# Editing a nanobody against a Bacteroidota tetratricopeptide repeat protein

The target is a tetratricopeptide repeat protein from Bacteroidota.

Target sequence: MASFERIEQIKTFLEKTPEDAFLNYALAIEYIALNKDDEAKSIFVKLIEVQPDYFATYYHLAKLYEREANDSKAIATYEAGINVTKRLGEKHALSELSAALEELTF

Starting nanobody, with both chains numbered sequentially: QVQLQESGGGLVQAGGSLRLSCAASAANFDLYPMGWYRQAPGKERAAAAAATGGGFTNAADSVKGRFTISRDNAKNTVYLQMNSLKPEDTAVYYCAARDLERRGERYWGQGTQVTVSS

The predicted pose of the binder on its target:
């Protein structure tokens, strides 16, 4: 199935539930697969503003900042995700974010 | 351009403590991830500890629990507190700042020698 079809399906569901965190996250992931980083970044930035506890966002947004060589924003995004995942007790996500931040600091 | 100057190295007995300092000349110091690296004779330079301007720190497994990195962003200074020192900690210790524009690059100090006697 083409990524374009999945995108159109997600957009159709988003017409009914425009702020659904999983659907917006899924749409951004499809844009990453198409190398549409600006579109994905815009969605992830909005997700953090509206639903900061949807912790799946932080890793991917930070990776987008790394791809554009904006390491200062990548670091800040990882730090925010680490704080959220610590508060929520999300040990696997915390470990993943911490390892990625470690690679940027070492 | 970032310039780094280490101080605080010297000779110390095993089990002892030492505190290294690194003064940085950098605009926006708080944006730079800072680190301490060490190079023992005949070995490659290896990471010992790192700290972001936002307060997150990490340390290599070989020094966890013994070495603590800290930083004072107002004074443009980073520290390495080394406790329970062992002869295998003998190395030249380098302060480093991650280059924010060239990925993978660092600014380095000249290093300070730490020698741990048995």
């Amino acid at each position: 199935m083409a990524s374009f079809e999945r995108i159109e399906q997600i957009k159709t569901f988003l017409e009914k539930t425009p702020e659904d965190a999983f659907l917006n996250y899924a749409l951004a992931i499809e844009y990453i697969a198409l190398n549409k980083d600006d579109e994905a970044k815009s969605i992830f930035v909005k997700l953090i503003e509206v639903q900061p506890d949807y912790f799946a966002t932080y890793y991917h947004l930070a990776k987008l900042y790394e791809r554009e060589a904006n390491d200062s924003k990548a670091i800040a995004t990882y730090e925010a995700g680490i704080n959220v995942t610590k508060r929520l007790g999300e040990k696997h996500a915390l470990s993943e974010l911490s390892a990625a931040l470690e690679e940027l600091t070492f | 351009q970032v310039q780094l100057q280490e101080s605080g190295g010297g000779l110390v007995q095993a089990g002892g403590s030492l505190r290294l300092s690194c003064a940085a000349s950098a605009a926006n110091f708080d944006l730079y991830p800072m680190g301490w690296y060490r190079q023992a004779p005949g070995k490659e330079r290896a990471a010992a500890a790192a700290a972001t301007g936002g307060g997150f720190t990490n340390a290599a497994d070989s020094v966890k629990g013994r070495f603590t990195i800290s930083r004072d962003n107002a004074k443009n200074t980073v520290y390495l507190q080394m406790n329970s020192l062992k002869p295998e900690d003998t190395a030249v210790y380098y302060c480093a700042a991650r280059d924010l524009e060239r990925r993978g690059e660092r600014y380095w100090g000249q290093g300070t020698q730490v020698t741990v006697s048995s």

Every structure and outcome here is a computed prediction, not a measurement.

## Step 1: T52H and N58A

In the binder's CDR2, T52 hydrogen-bonds to target E79 and touches L101, while N58 bonds to target E102 and touches F106. In the T52H/N58A variant, predicted binding is far weaker than in the starting design, which remains the incumbent. No reliable pose emerges. Histidine may be too bulky for threonine's site, though the edits are not tested separately.

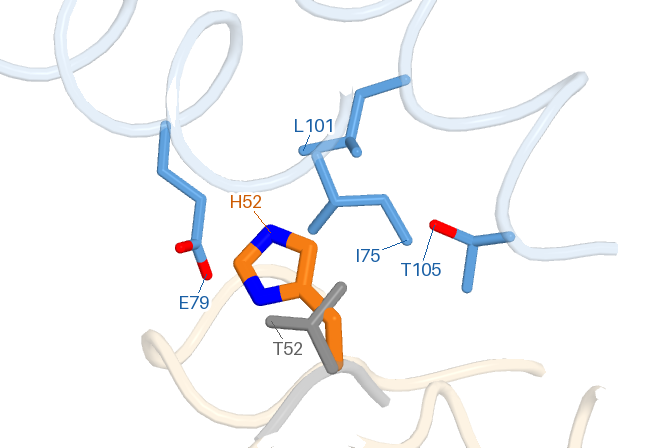
T52H near target I75, E79, L101 and T105, with the old side chain gray, the new one orange and target residues blue. Dashes in these pictures mark polar contacts in a single prediction; the description keeps to bonds found in a majority of the models.

## Step 2: L100T

Binder L100, in CDR3, has no lasting contact with the target. For the binder carrying L100T, the modelled association is favored over the incumbent's, and the edit is kept. T100 rests against target D71 and S72 and forms a backbone-to-backbone hydrogen bond with D71. A smaller, polar side chain probably lets the loop approach this polar patch.

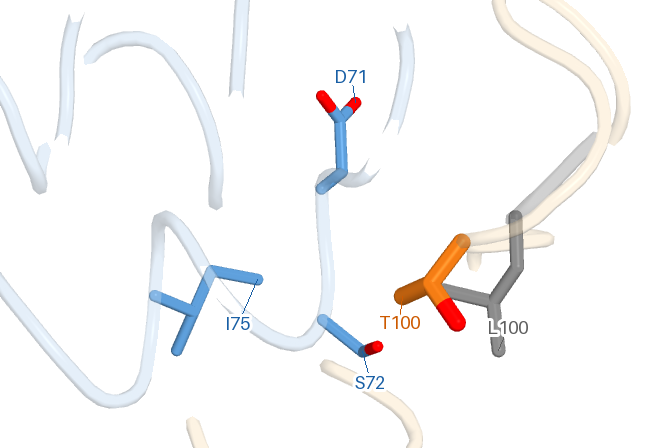
L100T beside target D71, S72 and I75.

## Step 3: F56Y, N58L and T100R

In CDR2, F56 covers target I82, L101 and their neighbors, and N58 now bonds to target T105. Binder T100 holds target D71. If the binder takes on F56Y, N58L and T100R, its engagement will likely be impaired, so the incumbent stays. The variant cannot be placed with confidence. Leucine cannot make asparagine's side-chain bond, and arginine may crowd the CDR3 contact.

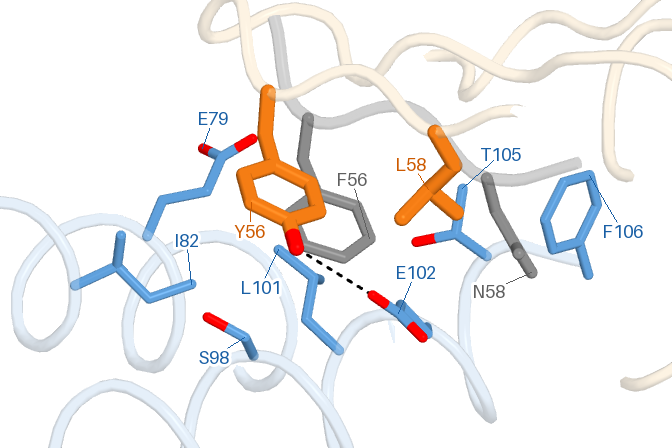
F56Y and N58L with target I82, L101, E102 and T105.

## Step 4: A50L and R103F

A50 in CDR2 sits against target T105 and F106, while R103 in CDR3 forms salt bridges with target E66 and D71. If A50L and R103F are introduced, the computed verdict is impairment, and both are dropped. The pose is uncertain, but phenylalanine gives up a charge suited to an acidic patch, and leucine may overfill alanine's space.

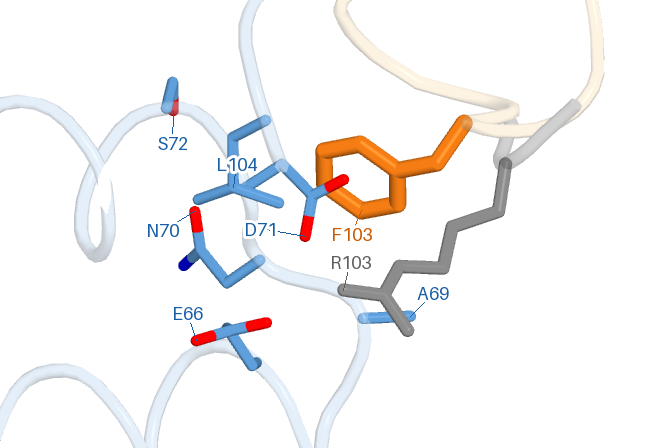
R103F, overlaid on the incumbent's pose, near target E66, A69 and D71.

## Step 5: P33R, N58A and E101A

P33 in CDR1 touches target I75 and T105. Binder N58 contacts target E102, T105 and F106, and E101 in CDR3 grazes target A69. As a result of P33R, N58A and E101A, predicted affinity increases, giving a new incumbent.

R33 keeps proline's contacts and adds a salt bridge to target D71 and a hydrogen bond to the backbone of target L104. Binder R98 loses its own bridge to D71, and A58 touches only target E102. Arginine's new bonds plausibly outweigh such losses, but no edit is isolated.

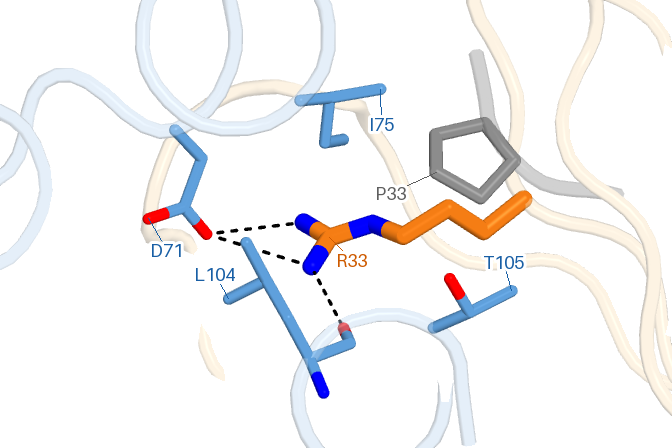
P33R among target D71, I75, L104 and T105.

## Step 6: A50Y, R98S and R106K

Binder A50 lies against target F106, whose backbone accepts hydrogen bonds from R98 and R106 in CDR3. In the A50Y/R98S/R106K variant, binding is expected to be far weaker than in the incumbent, which stands. No dependable pose is found. All three edits surround the end of the target chain, where tyrosine may clash and serine may fall short.

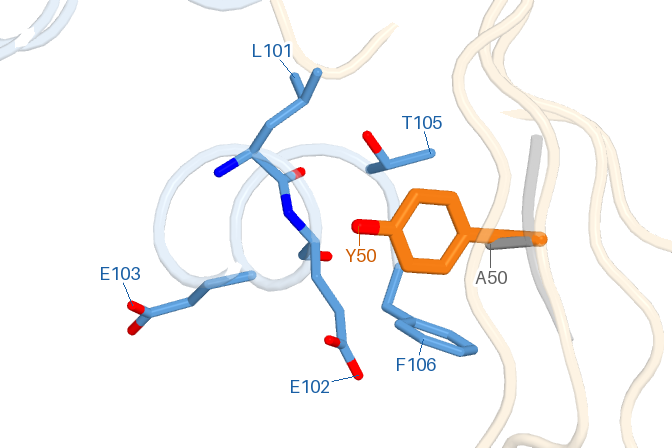
A50Y, overlaid on the incumbent's pose, near target E102, T105 and F106.

## Step 7: R33V, A58F and R98K

Binder R33 bridges to target D71, A58 touches target E102, and R98 bonds to the backbone of target F106. For the binder carrying R33V, A58F and R98K, the predicted association is favored over the incumbent's, and all three carry forward.

F58 spreads across target L101, E102, T105 and F106. V33 retains only target T105, and K98 bonds to the backbone of target L104. The ring's cover of a partly nonpolar surface may compensate for the lost salt bridge, though the gain belongs to the edits together.

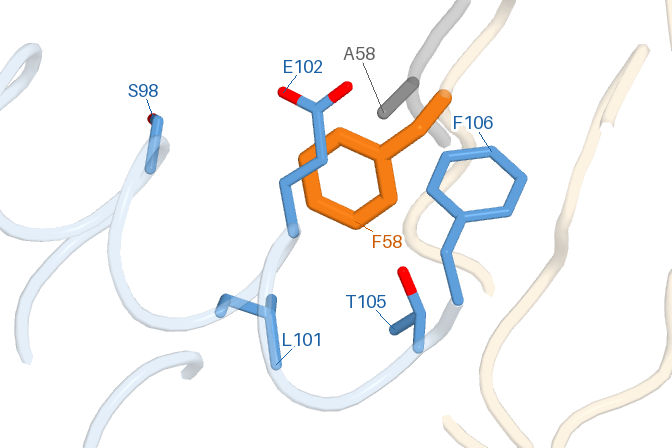
A58F against target S98, L101, E102, T105 and F106.

## Step 8: L31A and R106N

L31 in CDR1 only brushes target S72, and binder R106 bonds to the backbone of target F106. With L31A and R106N, engagement is predicted to be impaired, so neither is kept. Neither new residue makes a stable contact, and binder F58 loses target T105. Asparagine is probably too short to replace arginine's bond.

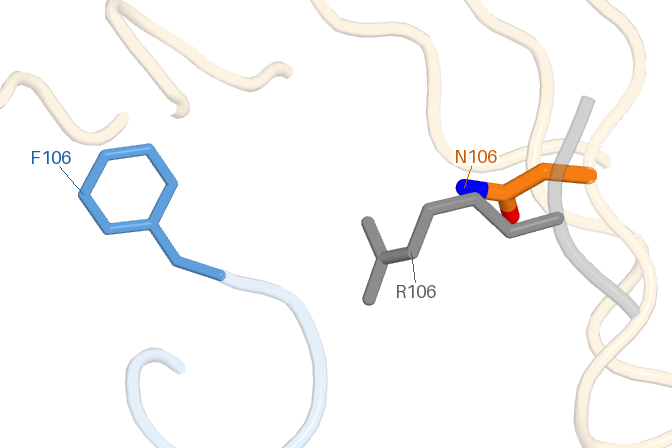
R106N and target F106.

## Step 9: V33F, F58Y and T100S

Binder V33 and F58 both touch target T105, while T100 leans on target D71, S72 and I75, its backbone bond now going to S72. If V33F, F58Y and T100S are introduced, the modelled verdict is severe impairment, and the incumbent remains. Without a trustworthy pose the cause is open: the larger side chains may crowd the target helix, and serine lacks threonine's methyl group for packing.

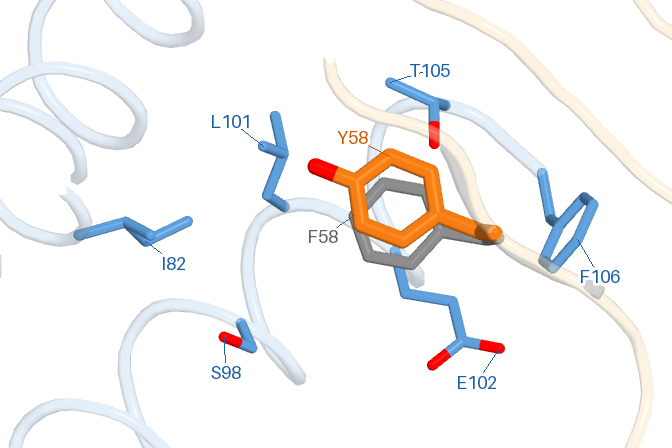
F58Y near target L101, E102, T105 and F106.

## Step 10: D30R and A101E

Neither D30 in CDR1 nor A101 in CDR3 contacts the target consistently. As a result of D30R and A101E, computed affinity increases, and this variant becomes the incumbent. The restored E101 hydrogen-bonds to target S72, which may help. R30 makes no lasting contact, although its positive charge could suit the acidic target from a distance.

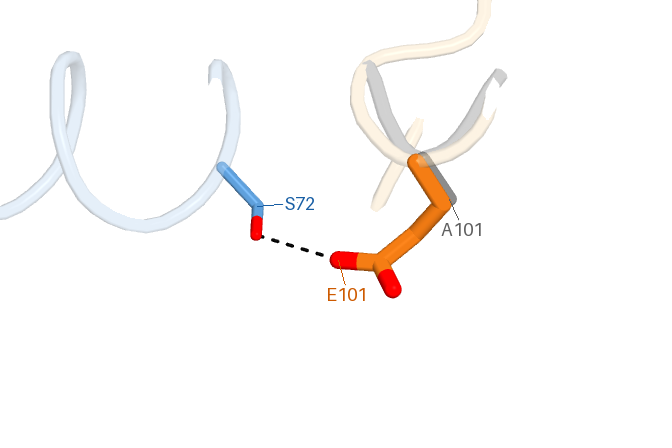
A101E and target S72.

## Step 11: F56Y, F58L and T100L

Binder F56 rests on target E79, I82 and L101, F58 also reaches target L101, and T100 bonds to target S72. In the F56Y/F58L/T100L variant, predicted binding is much weaker than in the incumbent, and the edits are discarded.

Y56 gains hydrogen bonds to target N83 and the E79 backbone, but neither it nor L58 touches target L101. L100 keeps only target I75. The new bonds apparently cannot repay the lost nonpolar packing and backbone pairing.

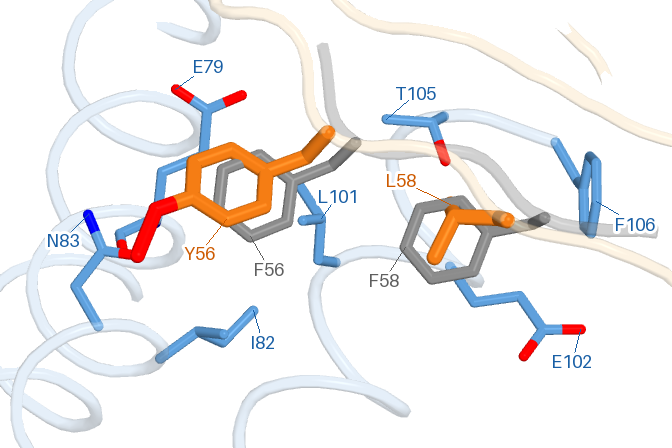
F58L and F56Y with target E79, I82, N83, L101 and F106.

## Step 12: F56Y and T100Q

Binder F56 again starts on target E79, I82 and L101, and T100 on target D71, S72 and I75. For the binder carrying F56Y and T100Q, the modelled association is strongly disfavored, leaving the incumbent in place. No convincing pose results. Every variant with Y56 so far also replaces T100, so the tyrosine alone cannot be blamed.

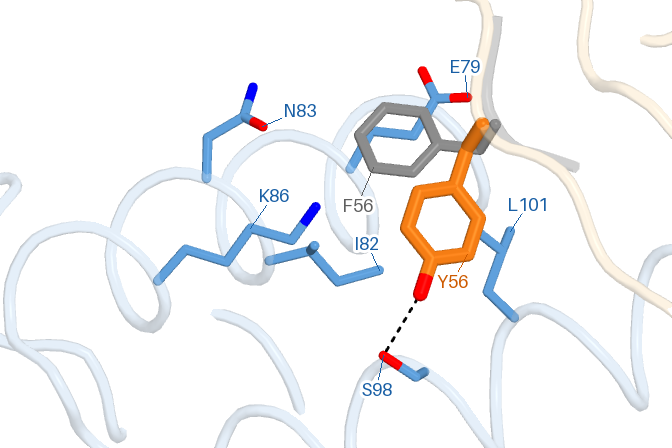
F56Y near target E79, I82, N83 and L101.

## Step 13: V33S, G54F and F58W

Binder V33 touches target T105, G54 in CDR2 skims target E79, and F58 covers the patch around target E102. If the binder takes on V33S, G54F and F58W, its engagement will likely be greatly impaired, so the incumbent is retained. The variant's placement is unresolved. Added bulk at two CDR2 positions may be more than this surface accommodates.

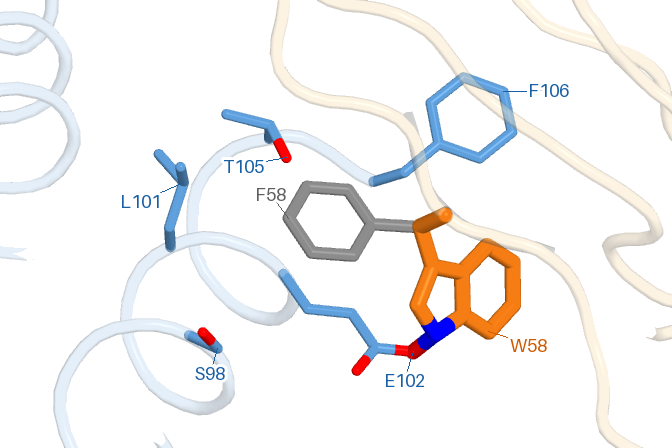
F58W beside target S98, L101, E102, T105 and F106.

## Step 14: K98M

Binder K98 donates a hydrogen bond to the backbone of target L104. If K98M is introduced, the predicted verdict is a large impairment, and lysine stays. Although no reliable pose is available, this single edit is informative. Methionine has similar length but neither charge nor a side-chain donor, which suggests that lysine's charged tip is what matters.

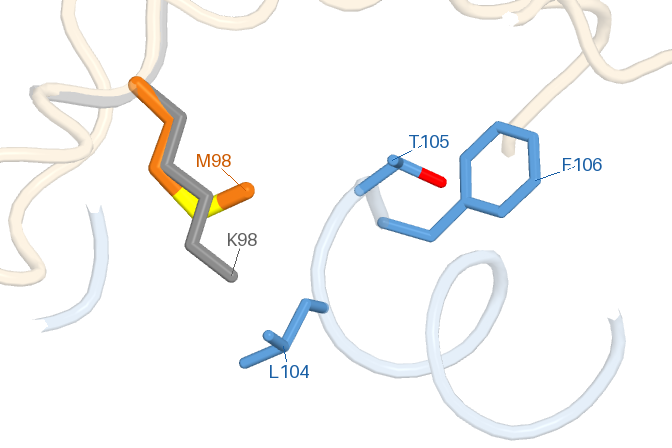
K98M, overlaid on the incumbent's pose, near target L104, T105 and F106.

## Step 15: T100I, R103G and R106Y

Binder T100 pairs with the backbone of target S72, R103 engages target E66, A69 and D71, and R106 bonds to target F106. As a result of T100I, R103G and R106Y, expected affinity falls sharply, and the incumbent holds.

Y106 still bonds to the target backbone. I100 touches target S72 and I75 without the backbone pairing, and G103 loses all of arginine's contacts, including the salt bridge. Losing these polar anchors is the likely cost.

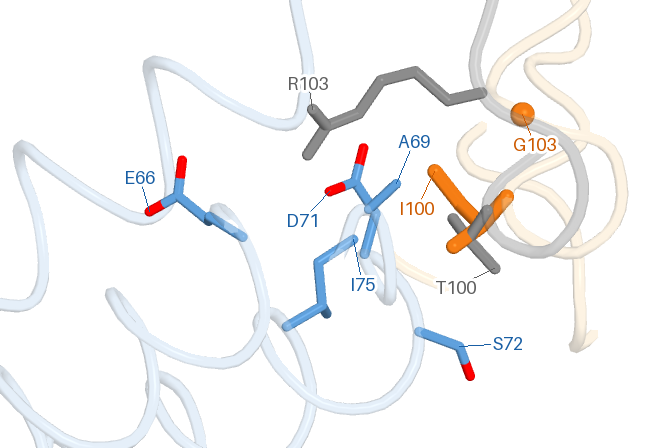
T100I and R103G with target E66, A69, D71, S72 and I75.

## Step 16: F56I and E105L

Binder F56 lies on target E79, I82 and L101, whereas E105 in CDR3 has no stable partner on the target. In the F56I/E105L variant, computed binding is stronger than in the incumbent, and both edits are adopted.

I56 keeps the same partners, G54 gains a backbone hydrogen bond to target E79, and F58 reaches target S98, though T100 slips off target D71. The smaller isoleucine may let CDR2 settle closer. L105 makes no lasting contact, but removing a negative charge could also contribute.

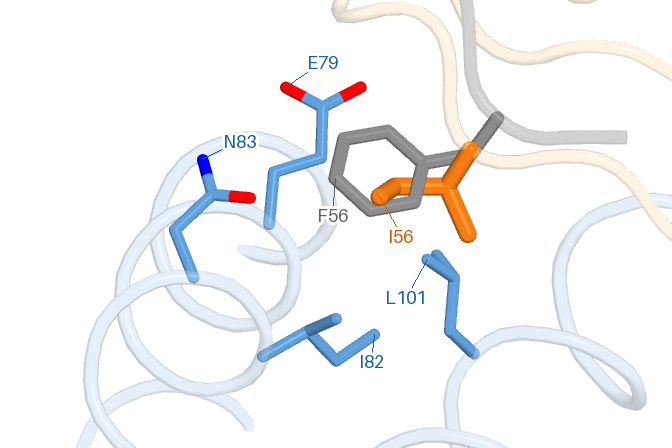
F56I against target E79, I82, N83 and L101.

## Step 17: G54S and G55L

In CDR2, the G54 backbone bonds to target E79, which G55 only grazes. For the binder carrying G54S and G55L, the predicted association is disfavored relative to the incumbent's, so both glycines stay. S54 still bonds to target E79, L55 finds no steady partner, and T52 loses target I75. The turn may need glycine's flexibility, which the contacts alone cannot establish.

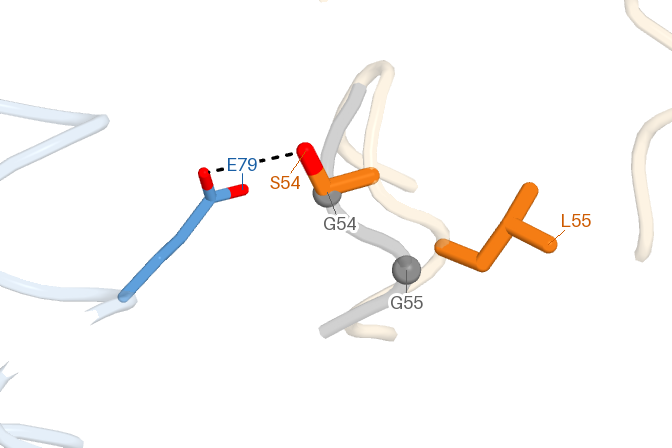
G54S and G55L near target E79.

## The final design and what the target wants

The best design is the incumbent from step 16, predicted to bind far better than the start, with a confidently modelled interface. It carries D30R, P33V, F56I, N58F, R98K, L100T and E105L.

Final sequence: QVQLQESGGGLVQAGGSLRLSCAASAANFRLYVMGWYRQAPGKERAAAAAATGGGITFAADSVKGRFTISRDNAKNTVYLQMNSLKPEDTAVYYCAAKDTERRGLRYWGQGTQVTVSS

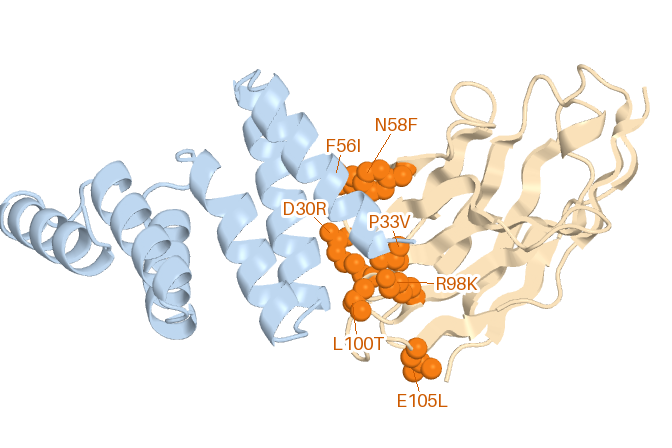
The final complex, with the target pale blue, the binder pale orange and side chains that differ from the start as orange spheres.

The predictions favor nonpolar cover for the target's helices: binder I56 on target I82 and L101, F58 across target S98, L101, E102, T105 and F106, and V33 on target T105. Small alanines at binder positions 47 and 50 sit against target F106.

Around that patch they favor polar anchors. Binder T52 and the G54 backbone bond to target E79, a compact T100 pairs its backbone with target S72, K98 bonds to the backbone of target L104, and R103 bridges to target D71. Single edits support threonine over leucine at 100 and lysine over methionine at 98, while the other preferences rest on combined edits or contacts alone.

With that caution, the predictions argue against bulky side chains at binder positions 50, 52, 54, 55 and 100, against trading F58 for leucine or a larger ring, and against removing the positive charge at 98 or 103.